# Shaping a minibinder for a Methylobacterium DUF1795 protein

The target is a DUF1795 domain-containing protein from Methylobacterium: MPMSRSSRGGLPILVTGMLLCGPASAGSPVQHYSNDRFGFSVDLPAELIAEPPPDNGDGQAFHAPDNTLRVTVSGLNNALDQTLTDFIASDRARCRHQPPDYLLERPDRIVFSCMTADGILYQKTIRSGRGTDTAFVSLRIRYPASEKARWQAAVVTASNTFRILASARER

The starting design is a 66-residue minibinder: MEKEILNLSDDEFEEFLDQAQFYINLFFDLSAESKKEVKEEFDKIYEIETKEEAVEKLKEIIEKYR

The binder lays its second helix across a mixed surface. The target's helices offer hydrophobic side chains, including Leu19, Leu20, Val155 and Val156, while its strands present Tyr102, Tyr122, Leu104 and the positively charged Arg106 and Arg109.

All structures here are modeled, so every binding effect is a prediction rather than a measurement. Each trial makes one or more replacements in the current lead, the best design so far.

## 1. E12I

Which way does E12I move binding? Predicted binding deteriorates sharply. The binder's Glu12 only grazes target Leu11, and with isoleucine there the complex cannot be modeled reliably. So slight a contact doesn't explain the loss.

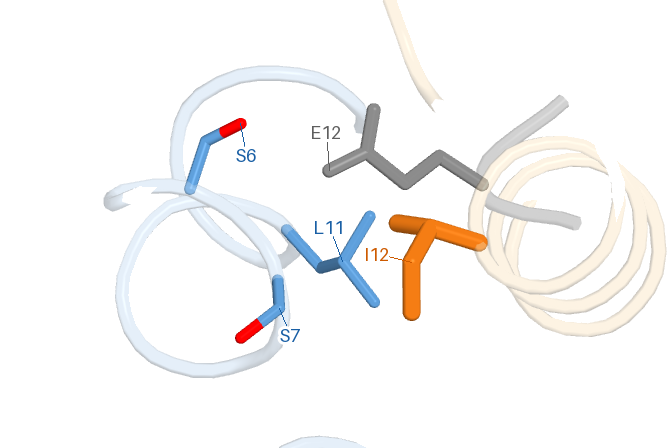
E12I, with the old side chain in gray, the new one in orange, and target Ser6, Ser7 and Leu11 in blue. Dashes in these pictures mark polar contacts in a single prediction; only those that persist from model to model count as bonds in the text.

## 2. Q19Y+F22L

Is binding tighter, looser or the same with Q19Y+F22L? Tighter, by prediction, and this becomes the current lead.

The binder's Gln19 hydrogen-bonds to target Thr16 and rests against Asn160. Tyr19 instead bonds to the backbone of target Leu19 and covers Leu19, Leu20, Val156 and Asn160. Binder Leu22 keeps the phenylalanine's contacts with target Tyr102, Tyr122 and Val156, but gives up Val155 and Ser159.

The binder also shifts: its Glu14 gains a salt bridge to target Arg109, and its Glu47 gains one to Arg106 as its Asp18 loses one. A ring covering hydrophobic surface plausibly helps, but this trial cannot separate the two replacements.

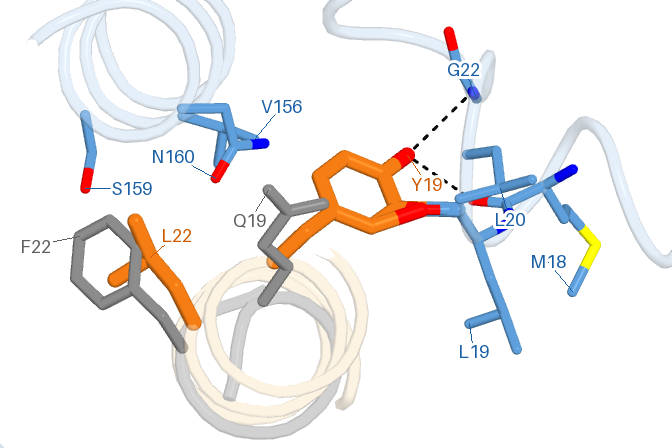
Q19Y+F22L with target residues including Leu19, Leu20, Val156 and Asn160.

## 3. I62F

Does I62F hold the target more firmly than the current lead does? No, the predicted hold is weaker. Binder Ile62 touches target Leu19, and phenylalanine adds Pro12 and Val15. The wider contact brings no benefit, for reasons the contacts leave unclear.

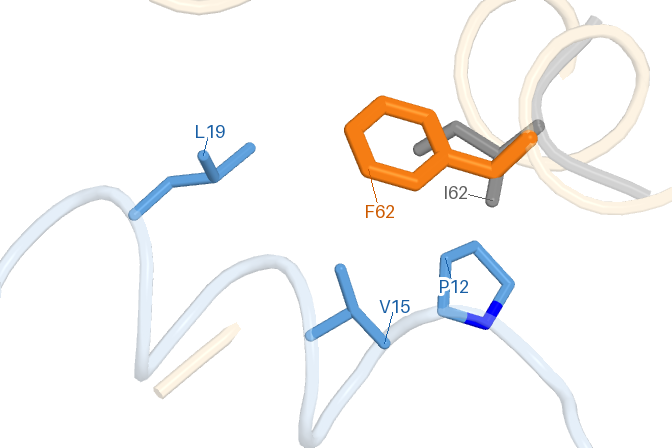
I62F beside target Pro12, Val15 and Leu19.

## 4. Q21V+K59F

What happens to binding with Q21V+K59F? It is predicted to deteriorate. Binder Val21 meets target Tyr102 as the glutamine does, while binder Phe59 brushes target Leu19 from a position that has no steady contact as lysine. The binder shifts and picks up contacts elsewhere, and neither replacement can be blamed alone.

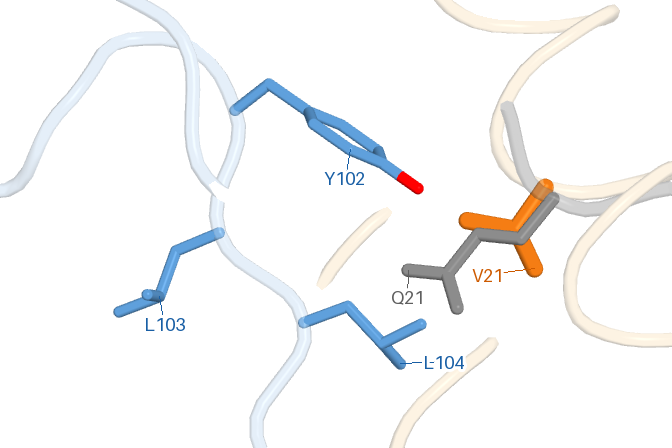
Q21V beside target Tyr102, Leu103 and Leu104.

## 5. D18E+Y23V

Tighter, looser or unchanged with D18E+Y23V? Far looser, the prediction says. In the current lead, Asp18 lies against target Leu104 and pairs with Arg109, while binder Tyr23 touches target Pro23. The variant has no trustworthy placement, so the cause could be the longer acid, the missing ring or both.

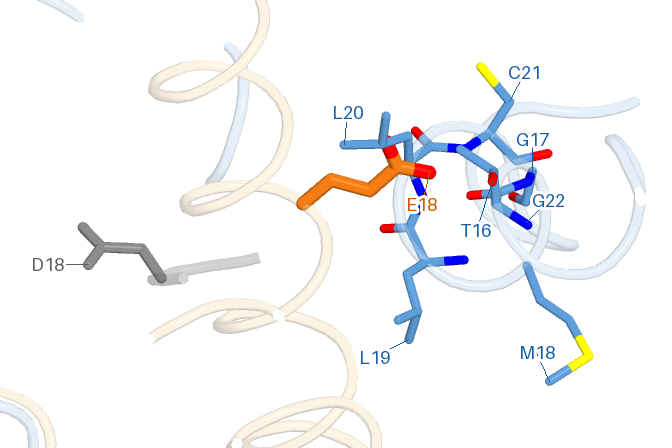
D18E, with the variant laid onto the earlier design's pose, and target residues Thr16 through Gly22.

## 6. M1N

Is the target bound more firmly with M1N? Yes, the modeled grip is firmer, and M1N joins the current lead. At the binder's tip, Met1 contacts target Ile13, whereas Asn1 contacts target Met18. That small exchange doesn't clearly account for the gain.

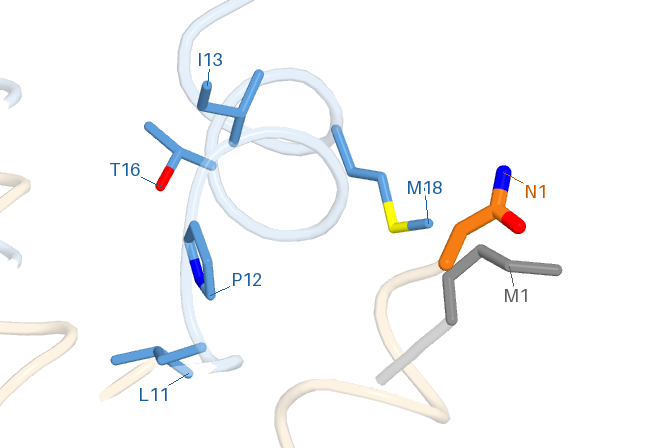
M1N with target residues including Ile13, Thr16 and Met18.

## 7. Y46Q

In which direction does Y46Q take binding? Steeply downward, by prediction. Tyr46, on the binder's third helix, lies against target Arg106, which glutamine hardly reaches. An aromatic face suits arginine's flat, charged end, so losing it is a likely cost. The salt bridge from binder Glu15 to target Arg163 also disappears.

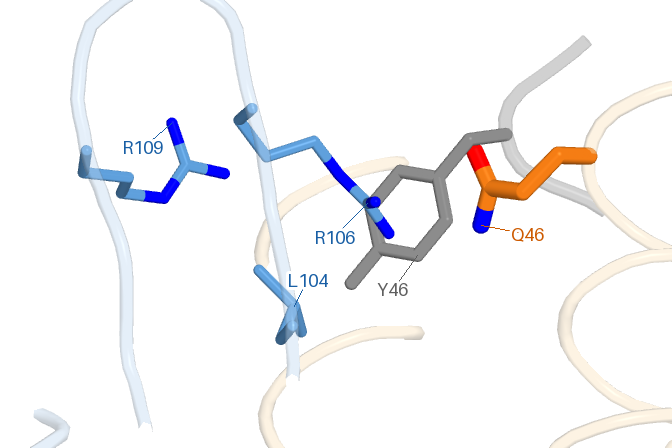
Y46Q beside target Leu104, Arg106 and Arg109.

## 8. N25H

Does N25H tighten binding, loosen it or leave it alone? Computed binding is about the same, so Asn25 stays. Histidine keeps this binder position against target Tyr102 and also leans on Asp101, an addition that seems to matter little.

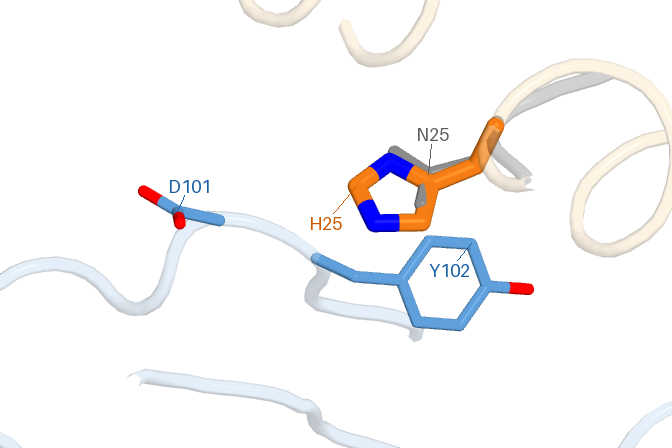
N25H beside target Asp101 and Tyr102.

## 9. L26M

Does L26M give a firmer hold? No, the expected hold is about as firm, and Leu26 stays. Both binder residues touch target Gln152 and Val155, with methionine also reaching Val156. Their hydrogen bond to target Lys148 comes from the binder's backbone and survives the swap.

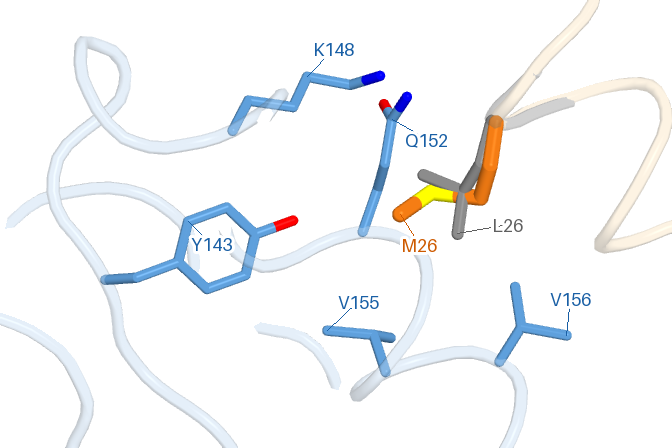
L26M with target residues including Lys148, Gln152, Val155 and Val156.

## 10. L22V

How does binding respond to L22V? It deteriorates greatly in the prediction. Binder Val22 still meets target Tyr102, Tyr122 and Val156, but lacks the hydrogen bond from Leu22's backbone to Tyr102. Valine is shorter and less comfortable in a helix, so it may fit this hydrophobic patch poorly despite having the same neighbors.

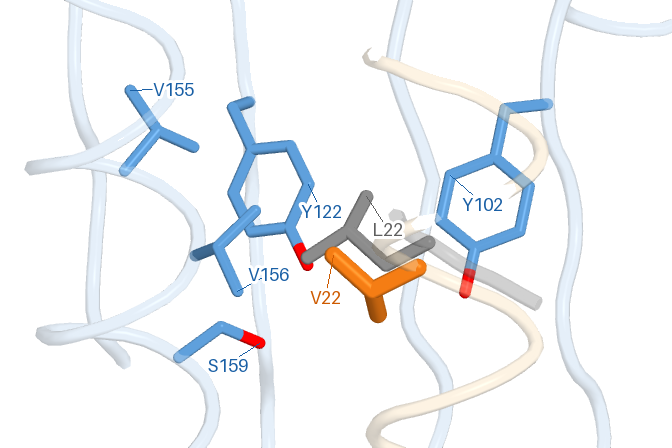
L22V with target residues including Tyr102, Tyr122 and Val156.

## 11. I62V

Is I62V tighter, looser or the same? About the same, as modeled, and it is not kept. Binder Ile62 touches target Leu20 in the current lead, while the smaller valine makes no lasting contact with the target. That contact appears dispensable.

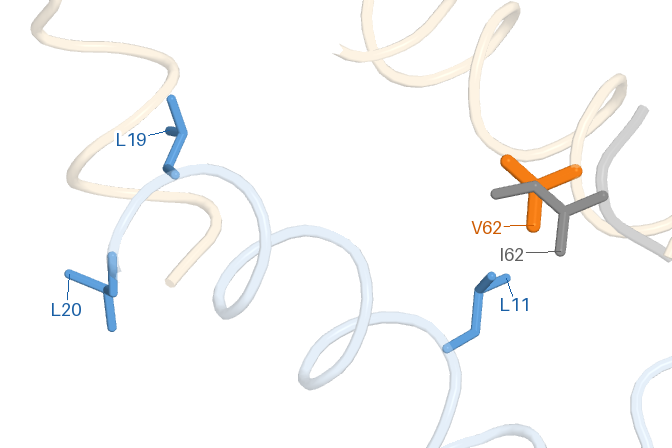
I62V with target Leu11, Leu19 and Leu20.

## 12. L22F+Y46S

Does L22F+Y46S grip the target more firmly? No, far less firmly, by prediction, and the binder's position becomes uncertain. The pair changes binder Leu22, seated against target Tyr102, Tyr122 and Val156, and removes the ring lying on target Arg106. Y46Q makes that missing ring a reasonable suspect, though the returning phenylalanine may contribute.

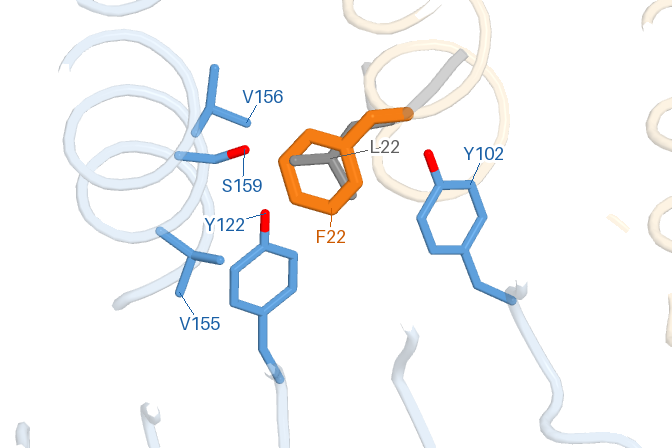
L22F with target Tyr102, Tyr122, Val155, Val156 and Ser159.

## 13. Q21S

Which way does binding go with Q21S? Predicted binding improves, and Ser21 enters the current lead. Binder Gln21 simply rests on target Tyr102, whereas serine keeps that contact and adds a hydrogen bond. Its short side chain probably puts a hydroxyl at a suitable distance with little flexibility to lose. Binder Asn25 also regains its original hydrogen bond to the backbone of target Asp101, and binder Tyr46 reaches target Leu104.

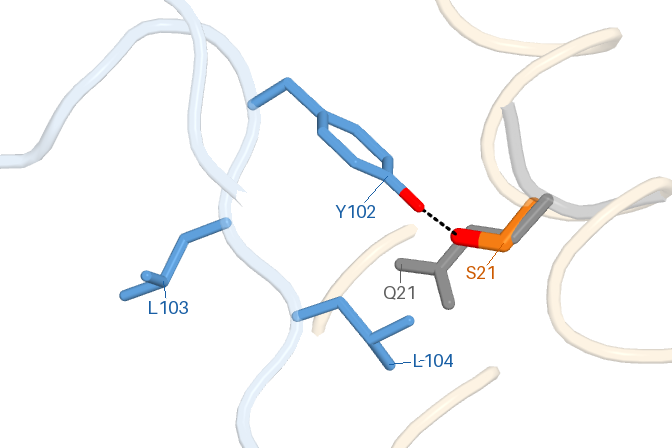
Q21S beside target Tyr102, Leu103 and Leu104.

## 14. D18A

What is the verdict on D18A: tighter, looser or the same? Much looser, as computed. Binder Asp18 sits against target Leu104 and forms a salt bridge with Arg109, but alanine only skims them. The bridges from binder Glu14 to target Arg109 and from binder Glu15 to target Arg163 vanish too, suggesting that Asp18 steadies a wider charged network.

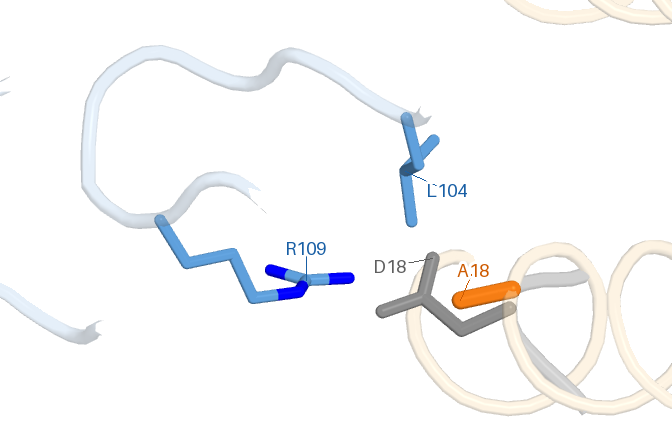
D18A beside target Leu104 and Arg109.

## 15. F27M

Is the hold any firmer with F27M? No, it is predicted to be about as firm, so Phe27 stays. Either binder side chain lies against target Gln152 and Ala153, which suggests that this spot doesn't require an aromatic ring.

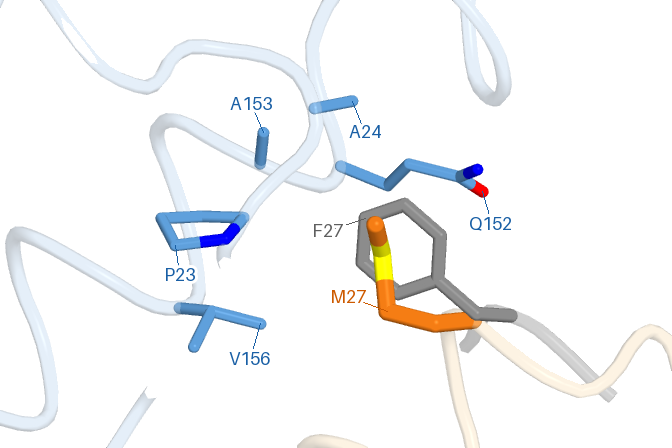
F27M with target residues including Gln152, Ala153 and Val156.

## 16. S21E+L22V

Where does S21E+L22V take binding? Far downward, by prediction, with no dependable model of the complex. The binder gives up the serine hydroxyl that bonds to target Tyr102 and shortens the side chain facing target Tyr122 and Val156. L22V is already damaging alone in trial 10, so glutamate's share is unknown.

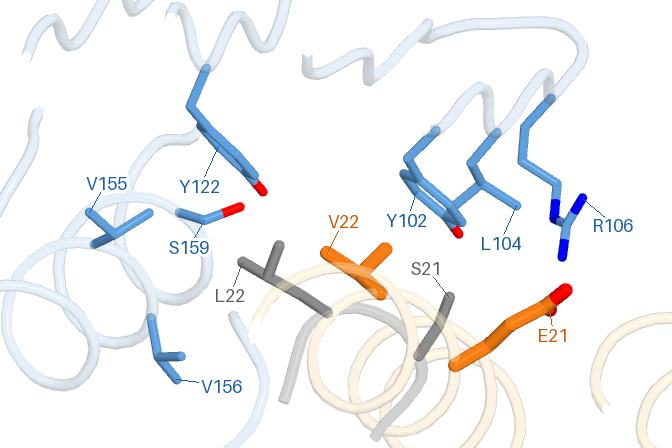
S21E+L22V with target residues including Tyr102, Leu104, Tyr122 and Val156.

## 17. L26Y

Does L26Y come out tighter, looser or level? Roughly level in predicted binding, and Leu26 stays. Binder Tyr26 preserves leucine's contacts with target Lys148, Gln152 and Val155, and adds hydrogen bonds to Ser113 and Tyr143. These may only repay the cost of taking polar groups out of water.

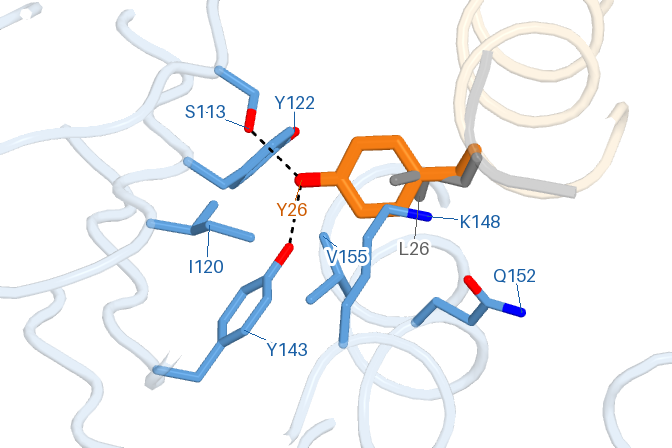
L26Y with target residues including Ser113, Tyr143, Lys148 and Gln152.

## 18. Y19Q+S21Q

Does Y19Q+S21Q leave the target more firmly bound? No, the modeled hold is far weaker. Binder Gln19 hydrogen-bonds to target Thr16 and the backbone of Leu11, but loses tyrosine's contacts with Leu20 and Val156. Binder Gln21 loses serine's hydrogen bond to target Tyr102. The drop is larger than the gain from Q21S alone, hinting that Tyr19 matters too.

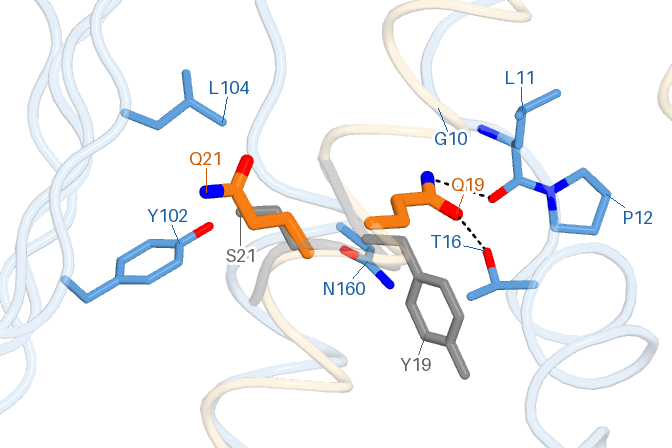
Y19Q+S21Q with target residues including Leu11, Thr16, Tyr102 and Asn160.

## 19. E15D+N25F

Does E15D+N25F move binding in either direction? Predicted binding hardly changes, and the current lead stands. Binder Asp15 lacks glutamate's salt bridge to target Arg163, while binder Phe25 lies on target Asp101 and Tyr102 without asparagine's hydrogen bond. The binder also shifts. Either those bonds are minor or the changes offset each other.

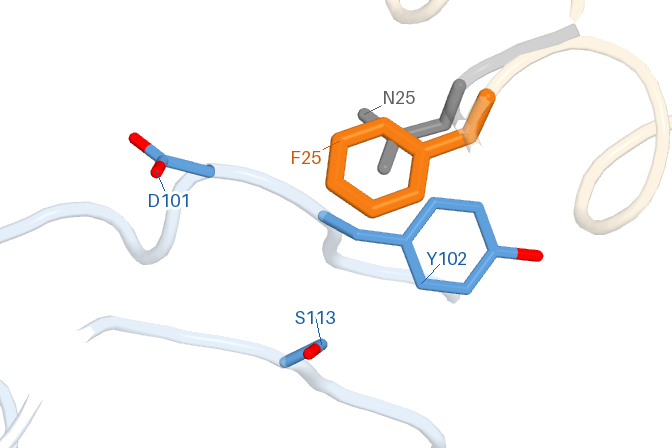
N25F beside target Asp101, Tyr102 and Ser113.

## The resulting design

The best design is the lead from trial 13, carrying M1N+Q19Y+Q21S+F22L. It is predicted to bind far better than the starting design, and its interface is modeled with confidence.

Its sequence is: NEKEILNLSDDEFEEFLDYASLYINLFFDLSAESKKEVKEEFDKIYEIETKEEAVEKLKEIIEKYR

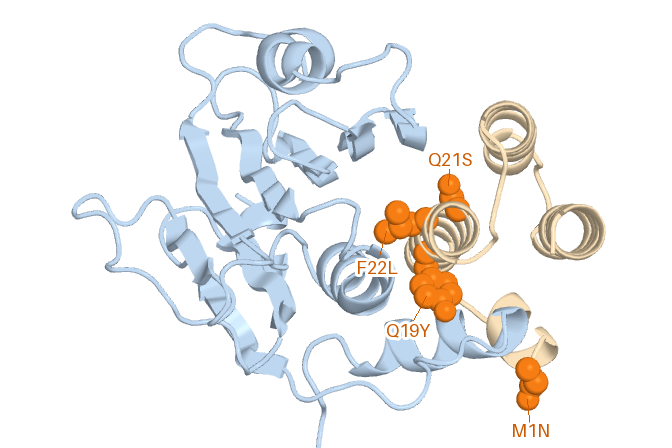
The whole final complex, with the target in pale blue, the binder in pale orange and the side chains that differ from the start as orange spheres.

## What this target wants from a binder

The predictions favor a hydrophobic center on the binder's second helix. Tyr19 spreads across target Thr16, Leu20, Val156 and Asn160, while binder Leu22 fits against target Tyr102, Tyr122 and Val156. Beside them, binder position 21 does best with serine, whose small side chain can hydrogen-bond to target Tyr102.

At target Arg106 and Arg109, they favor acids and an aromatic ring. Binder Asp18 and Tyr46 have the clearest support, since a single replacement at either sharply weakens predicted binding. Binder Glu14 and Glu47 supply further salt bridges, though neither is tested. Asparagine is also preferred to methionine at binder position 1, without an evident reason.

Other binder positions are more forgiving: histidine at 25, methionine or tyrosine at 26, methionine at 27 and valine at 62 all leave predicted binding about level, even where they add contacts.

The predictions argue against removing the binder's charge at 18 or its ring at 46, and against valine at 22, isoleucine at 12 or phenylalanine at 62. Giving up the ring at 19 also looks costly, although that evidence comes from paired replacements.